Researcher: The target is a bacterial phosphotransferase system EIIB component type 2/3 domain-containing protein.

Target sequence: MFGKKKAKPKQVKREIKEKKKIMLVCGSGMVSSTLVYPMVEEILKEGGYRFEIIKGSFNDVKNNSNIALILTTVSPLPREVVETGIPITVVTALFRGDKEAVKGDIFGKLG

Starting nanobody, numbered sequentially: QVQLVESGGALVQPGGSLRLSCAASGFTSDVSVMRWYRQAPGKEREWVAGIGSRSSFSSYEDSVEGRFTISRDDARNTVYLQMNSLKPEDTAVYYCTKEDYYGGGYYSYLYWGQGTQVTVSS

Backbone model:
Amino acid sequence: MFGKKKAKPKQVKREIKEKKKIMLVCGSGMVSSTLVYPMVEEILKEGGYRFEIIKGSFNDVKNNSNIALILTTVSPLPREVVETGIPITVVTALFRGDKEAVKGDIFGKLG
Amino acid sequence: QVQLVESGGALVQPGGSLRLSCAASGFTSDVSVMRWYRQAPGKEREWVAGIGSRSSFSSYEDSVEGRFTISRDDARNTVYLQMNSLKPEDTAVYYCTKEDYYGGGYYSYLYWGQGTQVTVSS
């Protein structure tokens, strides 16, 4: 079908990625999400993902369908959230600007 | 120390069914979550389903909900993925993962199986 050239993928054209719904749960107060959100966006863009970020609390997890990954600055994790089986990455390292500390887990869990 | 052994992958026709199994051995934490991921040729790996350690609560990626069912047998430390109404788009290597949480959820270790191939082809 494709071999080479200027219509559709393969050599260097990445295939269109499915959009991923990502829930960002920070601690109380808007300051923590204001600091973390831009770095999360940057990480996801660097990974080449199409994404939608939903900010909220752990209570909002149950009210949203099709969450591919929960990112949180809240630790330790509530057992009821862990027990949902939805993938979770703790991103408290972003408070110190350390994107590299969390990238591997984010990409591993998103694919 | 933790080992995951997937089985059940096969070639099936569209509309068919398969049941995947993932047997876990080795030490396990009090809070241990098992999940299935899949990776189709030329695509990124994606999360498919997850199930908690002591809860019948389960969660699914949108494209498989209603067709796939995750379940677990706690006595055998095994998780299953029942896949019904299979489509060519479900063709992928399916990976079992186990995430063991410690410190009341403060940290975890994540383990991956080697994968089992599911091919849906007419």

Modeller: Every structure here, and every gain, loss or tie, is computed rather than measured.

Researcher: The first round is Gly105→Leu in the binder's CDR3 loop, where glycine shares a backbone hydrogen bond with target Leu77. Would the binder hold on more firmly?

Modeller: Yes, it is predicted to, and this becomes the baseline. Leucine keeps the bond and rests against target Leu77 and Arg79, probably burying surface that glycine leaves open.

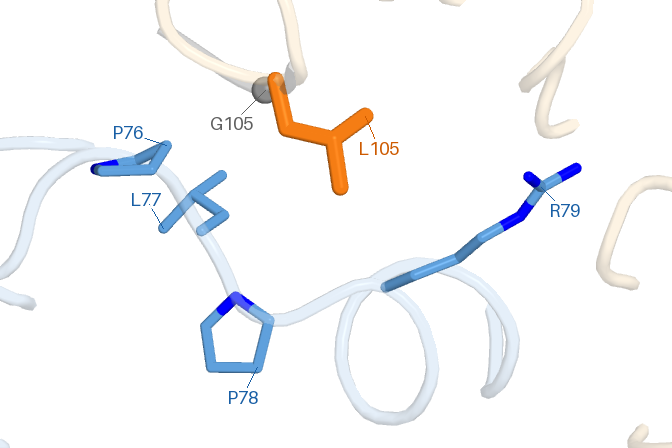
Gly105→Leu by target Leu77 and Arg79, with the old residue gray, the new orange and the target's residues blue. In every panel, a dashed line is a polar contact in that particular model; the text goes by what most predictions agree on, which may be fewer bonds.

Researcher: Next is Arg35→Thr/Leu105→Phe. Besides that leucine, it replaces a CDR1 arginine that hydrogen-bonds to the target's Gly85 backbone and touches Pro87. Is this a weaker or stronger partner?

Modeller: Much weaker, by prediction. No reliable bound arrangement emerges. Losing the arginine's contacts or crowding in a ring could each be responsible.

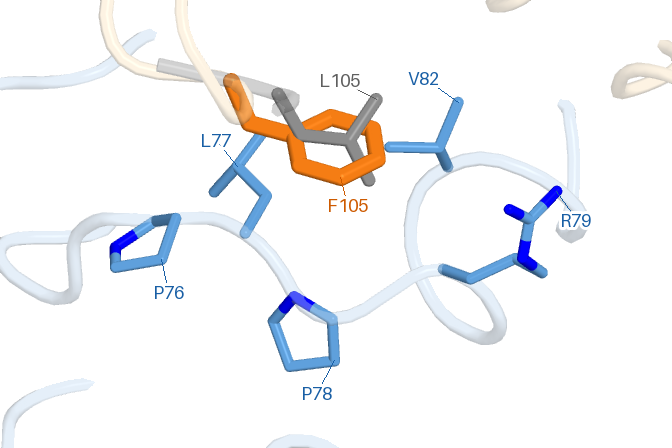
Leu105→Phe near target Leu77, Arg79 and Val82.

Researcher: In CDR2, Arg54 sits near the target's similarly charged Arg79, and Ser59 bonds to its Thr84 backbone. How does Arg54→Phe/Ser59→Tyr affect the favourability of binding?

Modeller: The computed favourability goes down. Phe54 only grazes target Arg79, while Tyr59 bonds to the target backbone at Asn64, Asn66 and Ile67 and touches Ile86. Binder Asp30 loses its salt bridge to Arg79. These contacts don't clearly explain the decline.

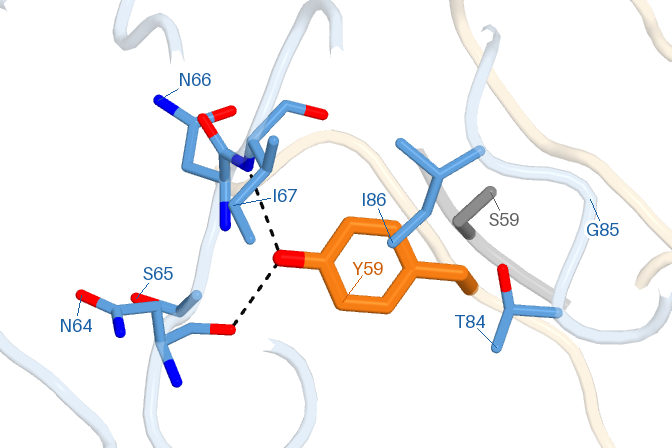
Ser59→Tyr among target Asn64, Asn66, Ile67 and Ile86.

Researcher: Gly52 in CDR2 bonds backbone to backbone with target Glu83. Does the Gly52→His variant bind less or more avidly than the baseline?

Modeller: Far less avidly in the prediction, with no dependable placement. Such a close backbone approach may leave no room for a ring.

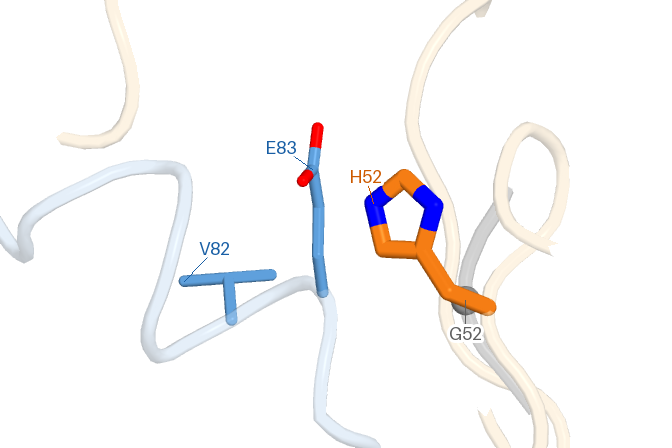
Gly52→His beside target Val82 and Glu83.

Researcher: Tyr101 in CDR3 lies against target Leu77 and Val82. Would Tyr101→Leu give a firmer hold?

Modeller: No, the expected hold is much looser, and the binder's position becomes uncertain. Leucine is hydrophobic too, so this patch may need the reach and flat face of an aromatic ring.

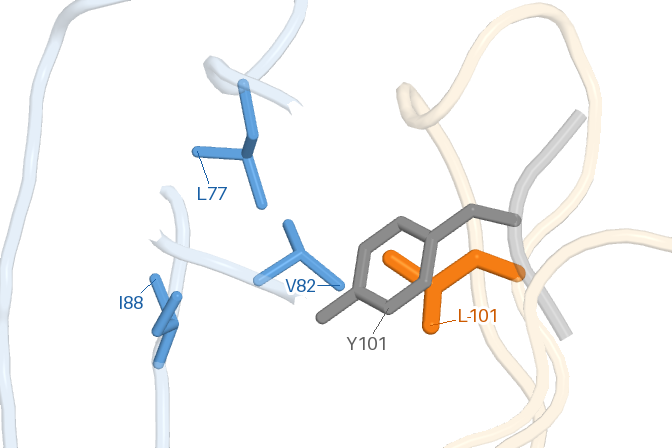
Tyr101→Leu with target Leu77, Val82 and Ile88.

Researcher: Ser58 in CDR2 just brushes target Thr84. Does Ser58→Thr make a weaker or stronger partner?

Modeller: Apparently neither, as modelled, so serine stays. Threonine is just as peripheral. The binder's Asp30 salt bridge disappears here too, suggesting that it matters little.

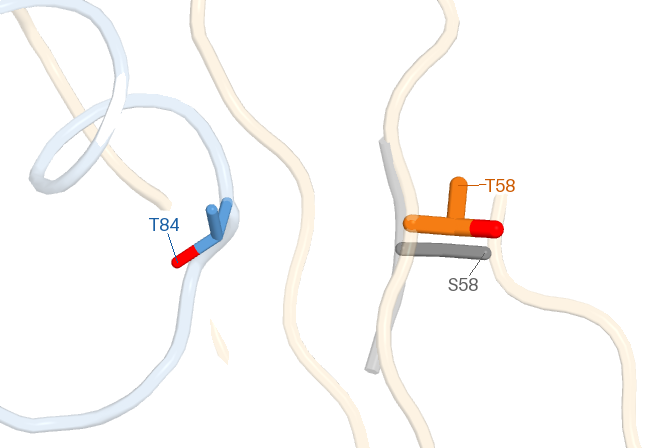
Ser58→Thr next to target Thr84.

Researcher: Back at the glycine bonded to target Glu83, what does Gly52→Asn do to the favourability of binding?

Modeller: It is predicted to fall sharply, leaving no trustworthy complex. Asparagine often tolerates glycine-like backbone shapes, so lack of space is a plausible cause.

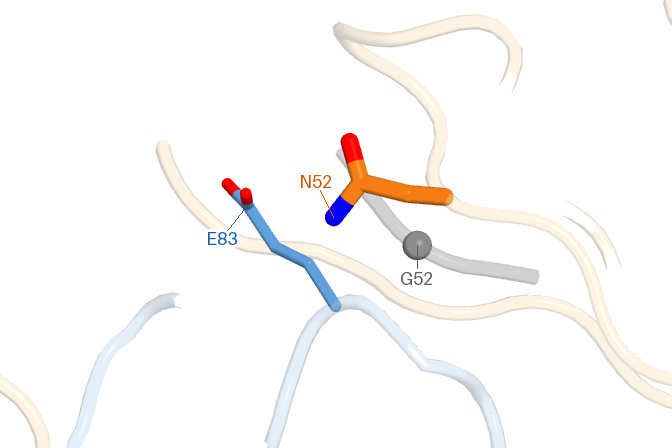
Gly52→Asn beside target Glu83.

Researcher: Arg35→Phe replaces only the binder arginine that meets target Gly85 and Pro87. Is binding less or more avid?

Modeller: Less avid, by calculation. The ring lies on target Ile86 and Pro87 but cannot bond to Gly85. Binder Glu44 and Arg54 gain contacts with target Lys17 and Glu83 respectively, yet the lost hydrogen bond seems to count for more.

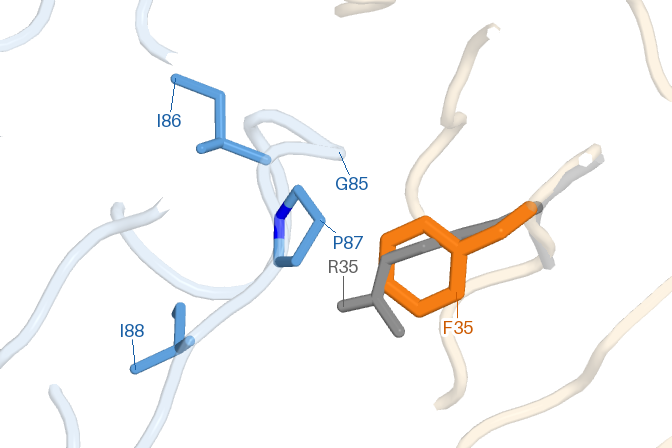
Arg35→Phe with target Gly85, Ile86 and Pro87.

Researcher: Val31 in CDR1 touches target Arg79, and Tyr106 in CDR3 covers target Ser75 and Pro76. Would Val31→Glu/Tyr106→Gly hold more firmly?

Modeller: No, far less firmly in the model, which cannot place the binder with confidence. Glycine may loosen the loop, or glutamate may fit poorly despite the nearby positive charge; the effects can't be separated.

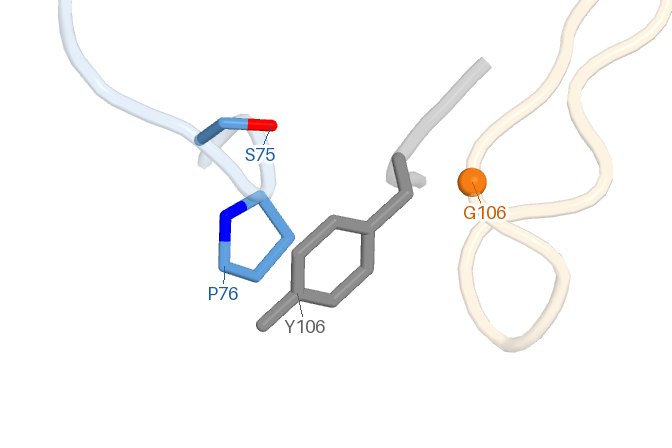
Tyr106→Gly, overlaid on the baseline pose, by target Ser75 and Pro76.

Researcher: Arg35→Asn/Glu99→Gln changes the arginine bonded to target Gly85 and a CDR3 glutamate that forms a salt bridge with target Lys109. A weaker or stronger partner?

Modeller: Much weaker, the prediction suggests, with no settled binding mode. Asparagine may be too short to reach the backbone, and glutamine lacks the charge for the bridge. Either or both could matter.

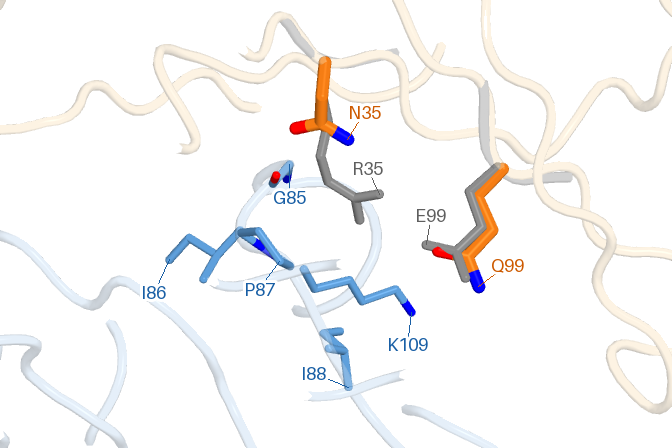
Arg35→Asn/Glu99→Gln, overlaid on the baseline pose, near target Gly85, Pro87 and Lys109.

Researcher: Gly52→Lys puts a positive charge where the binder's backbone meets target Glu83. How does favourability respond?

Modeller: The estimate drops steeply, and no convincing complex forms. Any attraction to the glutamate is probably outweighed by the trouble of fitting a side chain.

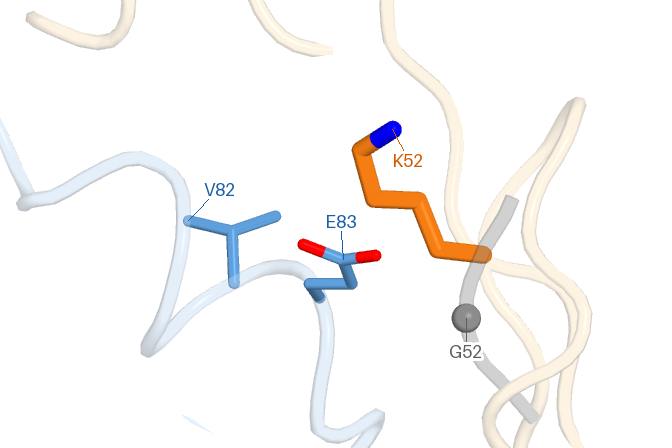
Gly52→Lys beside target Val82 and Glu83.

Researcher: And with Gly52→Asp, short and negative at that same backbone contact, is binding less or more avid?

Modeller: Far less avid, as computed, again without a reliable placement. Aromatic, neutral, positive and negative replacements all fare badly, which points to space or backbone shape more than charge.

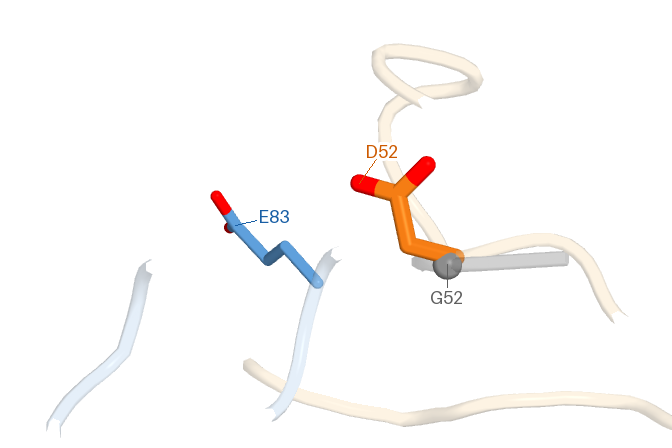
Gly52→Asp beside target Glu83.

Researcher: Gly50 in CDR2 hardly reaches target Thr84 and Gly85. Would Gly50→Lys tighten the hold?

Modeller: No, the predicted hold is far weaker, and the geometry is too uncertain to read contacts from. Lysine might bury a charge with no partner.

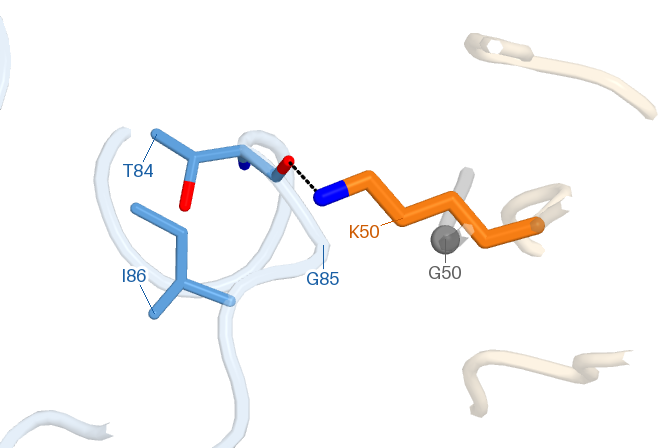
Gly50→Lys near target Thr84, Gly85 and Ile86.

Researcher: Tyr106→Phe removes the hydroxyl from the binder ring lying on target Ser75 and Pro76. Is that partner weaker or stronger?

Modeller: Neither, by prediction, so the baseline stands. Phenylalanine touches the same residues, suggesting that the hydroxyl adds little.

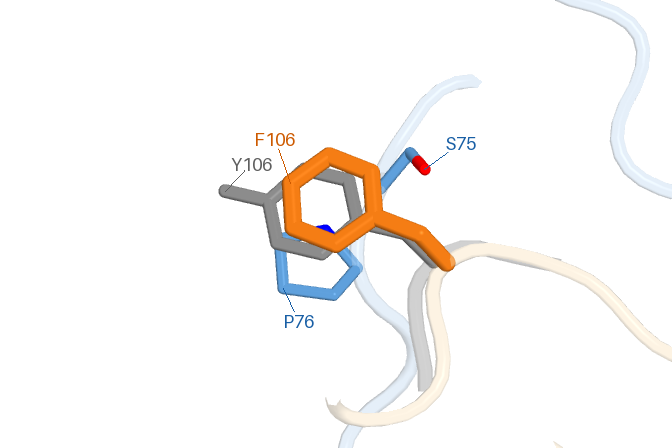
Tyr106→Phe by target Ser75 and Pro76.

Researcher: Returning to the glycine that skims target Thr84 and Gly85, how does Gly50→His affect favourability?

Modeller: It goes up in the calculation, and His50 joins Leu105 in the baseline. Histidine bonds to the target's Thr84 backbone and rests on Gly85. The binder shifts: its Glu99 now bonds to the backbone of target Ile88, which its Tyr101 also touches, while its Asp30, Val31 and Val33 lose contacts with target Arg79 or Val82. Size alone therefore seems not to be lysine's problem; a compact, largely neutral polar ring probably suits this spot better.

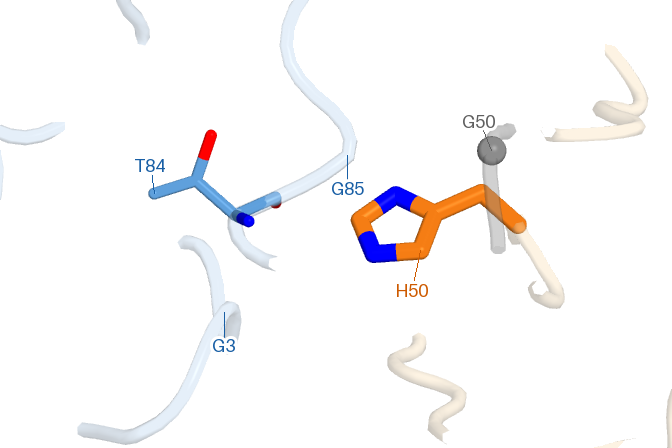
Gly50→His near target Thr84 and Gly85.

Researcher: Phe57 in CDR2 leans on target Glu83. Does the Phe57→Gly variant bind less or more avidly than this new baseline?

Modeller: Less avidly, as modelled, so phenylalanine stays. Glycine scarcely meets target Thr84, and the binder shifts, gaining CDR1 contacts but losing the bonds from His50 and Glu99 to the target backbone. The ring may brace the orientation that allows them.

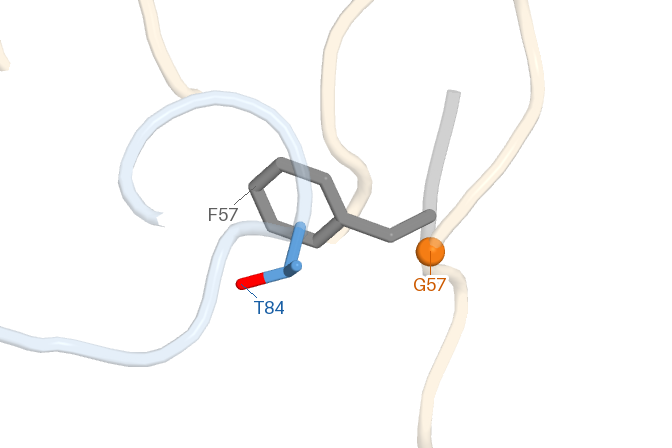
Phe57→Gly near target Thr84, with the old binder overlaid on the new pose.

Researcher: Binder Tyr101 now touches target Leu77, Val82 and Ile88, while Tyr106 still covers target Ser75 and Pro76. Would Tyr101→Phe/Tyr106→Glu hold on more firmly?

Modeller: Yes, a firmer hold is predicted, and both are kept. Phe101 retains the same hydrophobic contacts. Glu106 touches target Pro76 and bonds through its own backbone to target Ser75. A less polar ring or that new bond could explain the gain, but neither replacement is tested alone.

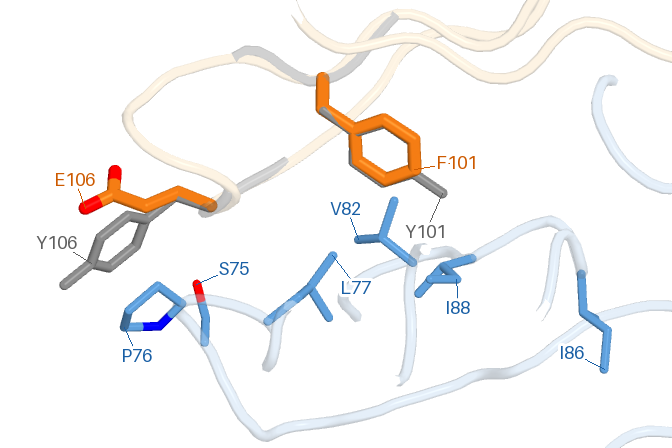
Tyr101→Phe/Tyr106→Glu with target Ser75, Pro76, Leu77, Val82 and Ile88.

Researcher: Which design comes out best overall?

Modeller: The one carrying Gly50→His/Tyr101→Phe/Gly105→Leu/Tyr106→Glu. It is predicted to bind far better than the start, with moderate confidence in its interface.

Its sequence: QVQLVESGGALVQPGGSLRLSCAASGFTSDVSVMRWYRQAPGKEREWVAHIGSRSSFSSYEDSVEGRFTISRDDARNTVYLQMNSLKPEDTAVYYCTKEDFYGGLEYSYLYWGQGTQVTVSS

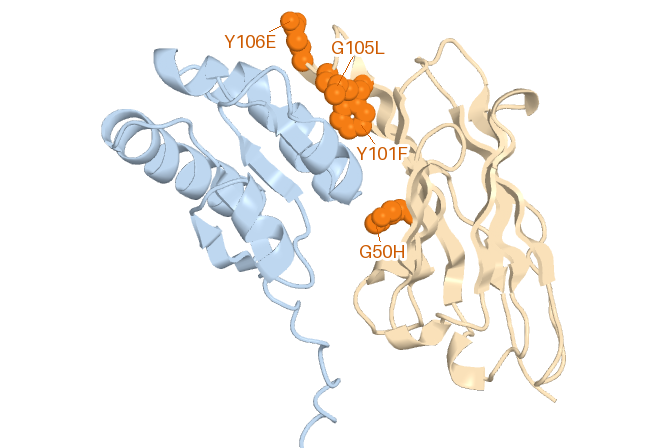
The final complex, with the target pale blue, the binder pale orange and side chains that differ from the start as orange spheres.

Researcher: What does this target want from a binder?

Modeller: The predictions favour hydrogen bonds to its exposed backbone, alongside hydrophobic packing. Binder Arg35 supplies a long donor for target Gly85, and the acidic Glu99 engages both the target's Ile88 backbone and Lys109. Binder position 101 suits an aromatic ring over target Leu77, Val82 and Ile88, position 105 a leucine against target Arg79 and Val82, and position 57 a ring on target Glu83. Histidine is favoured at binder position 50, though in the final model it keeps its packing on target Gly85 without the Thr84 bond. Position 106 need not be aromatic, at least alongside Phe101. Binder Glu44, Ser108, Leu110 and Trp112 also make contact, but are untested.

The predictions argue against replacing binder Gly52, and against lysine at 50, leucine at 101, glycine at 57 or phenylalanine at 35.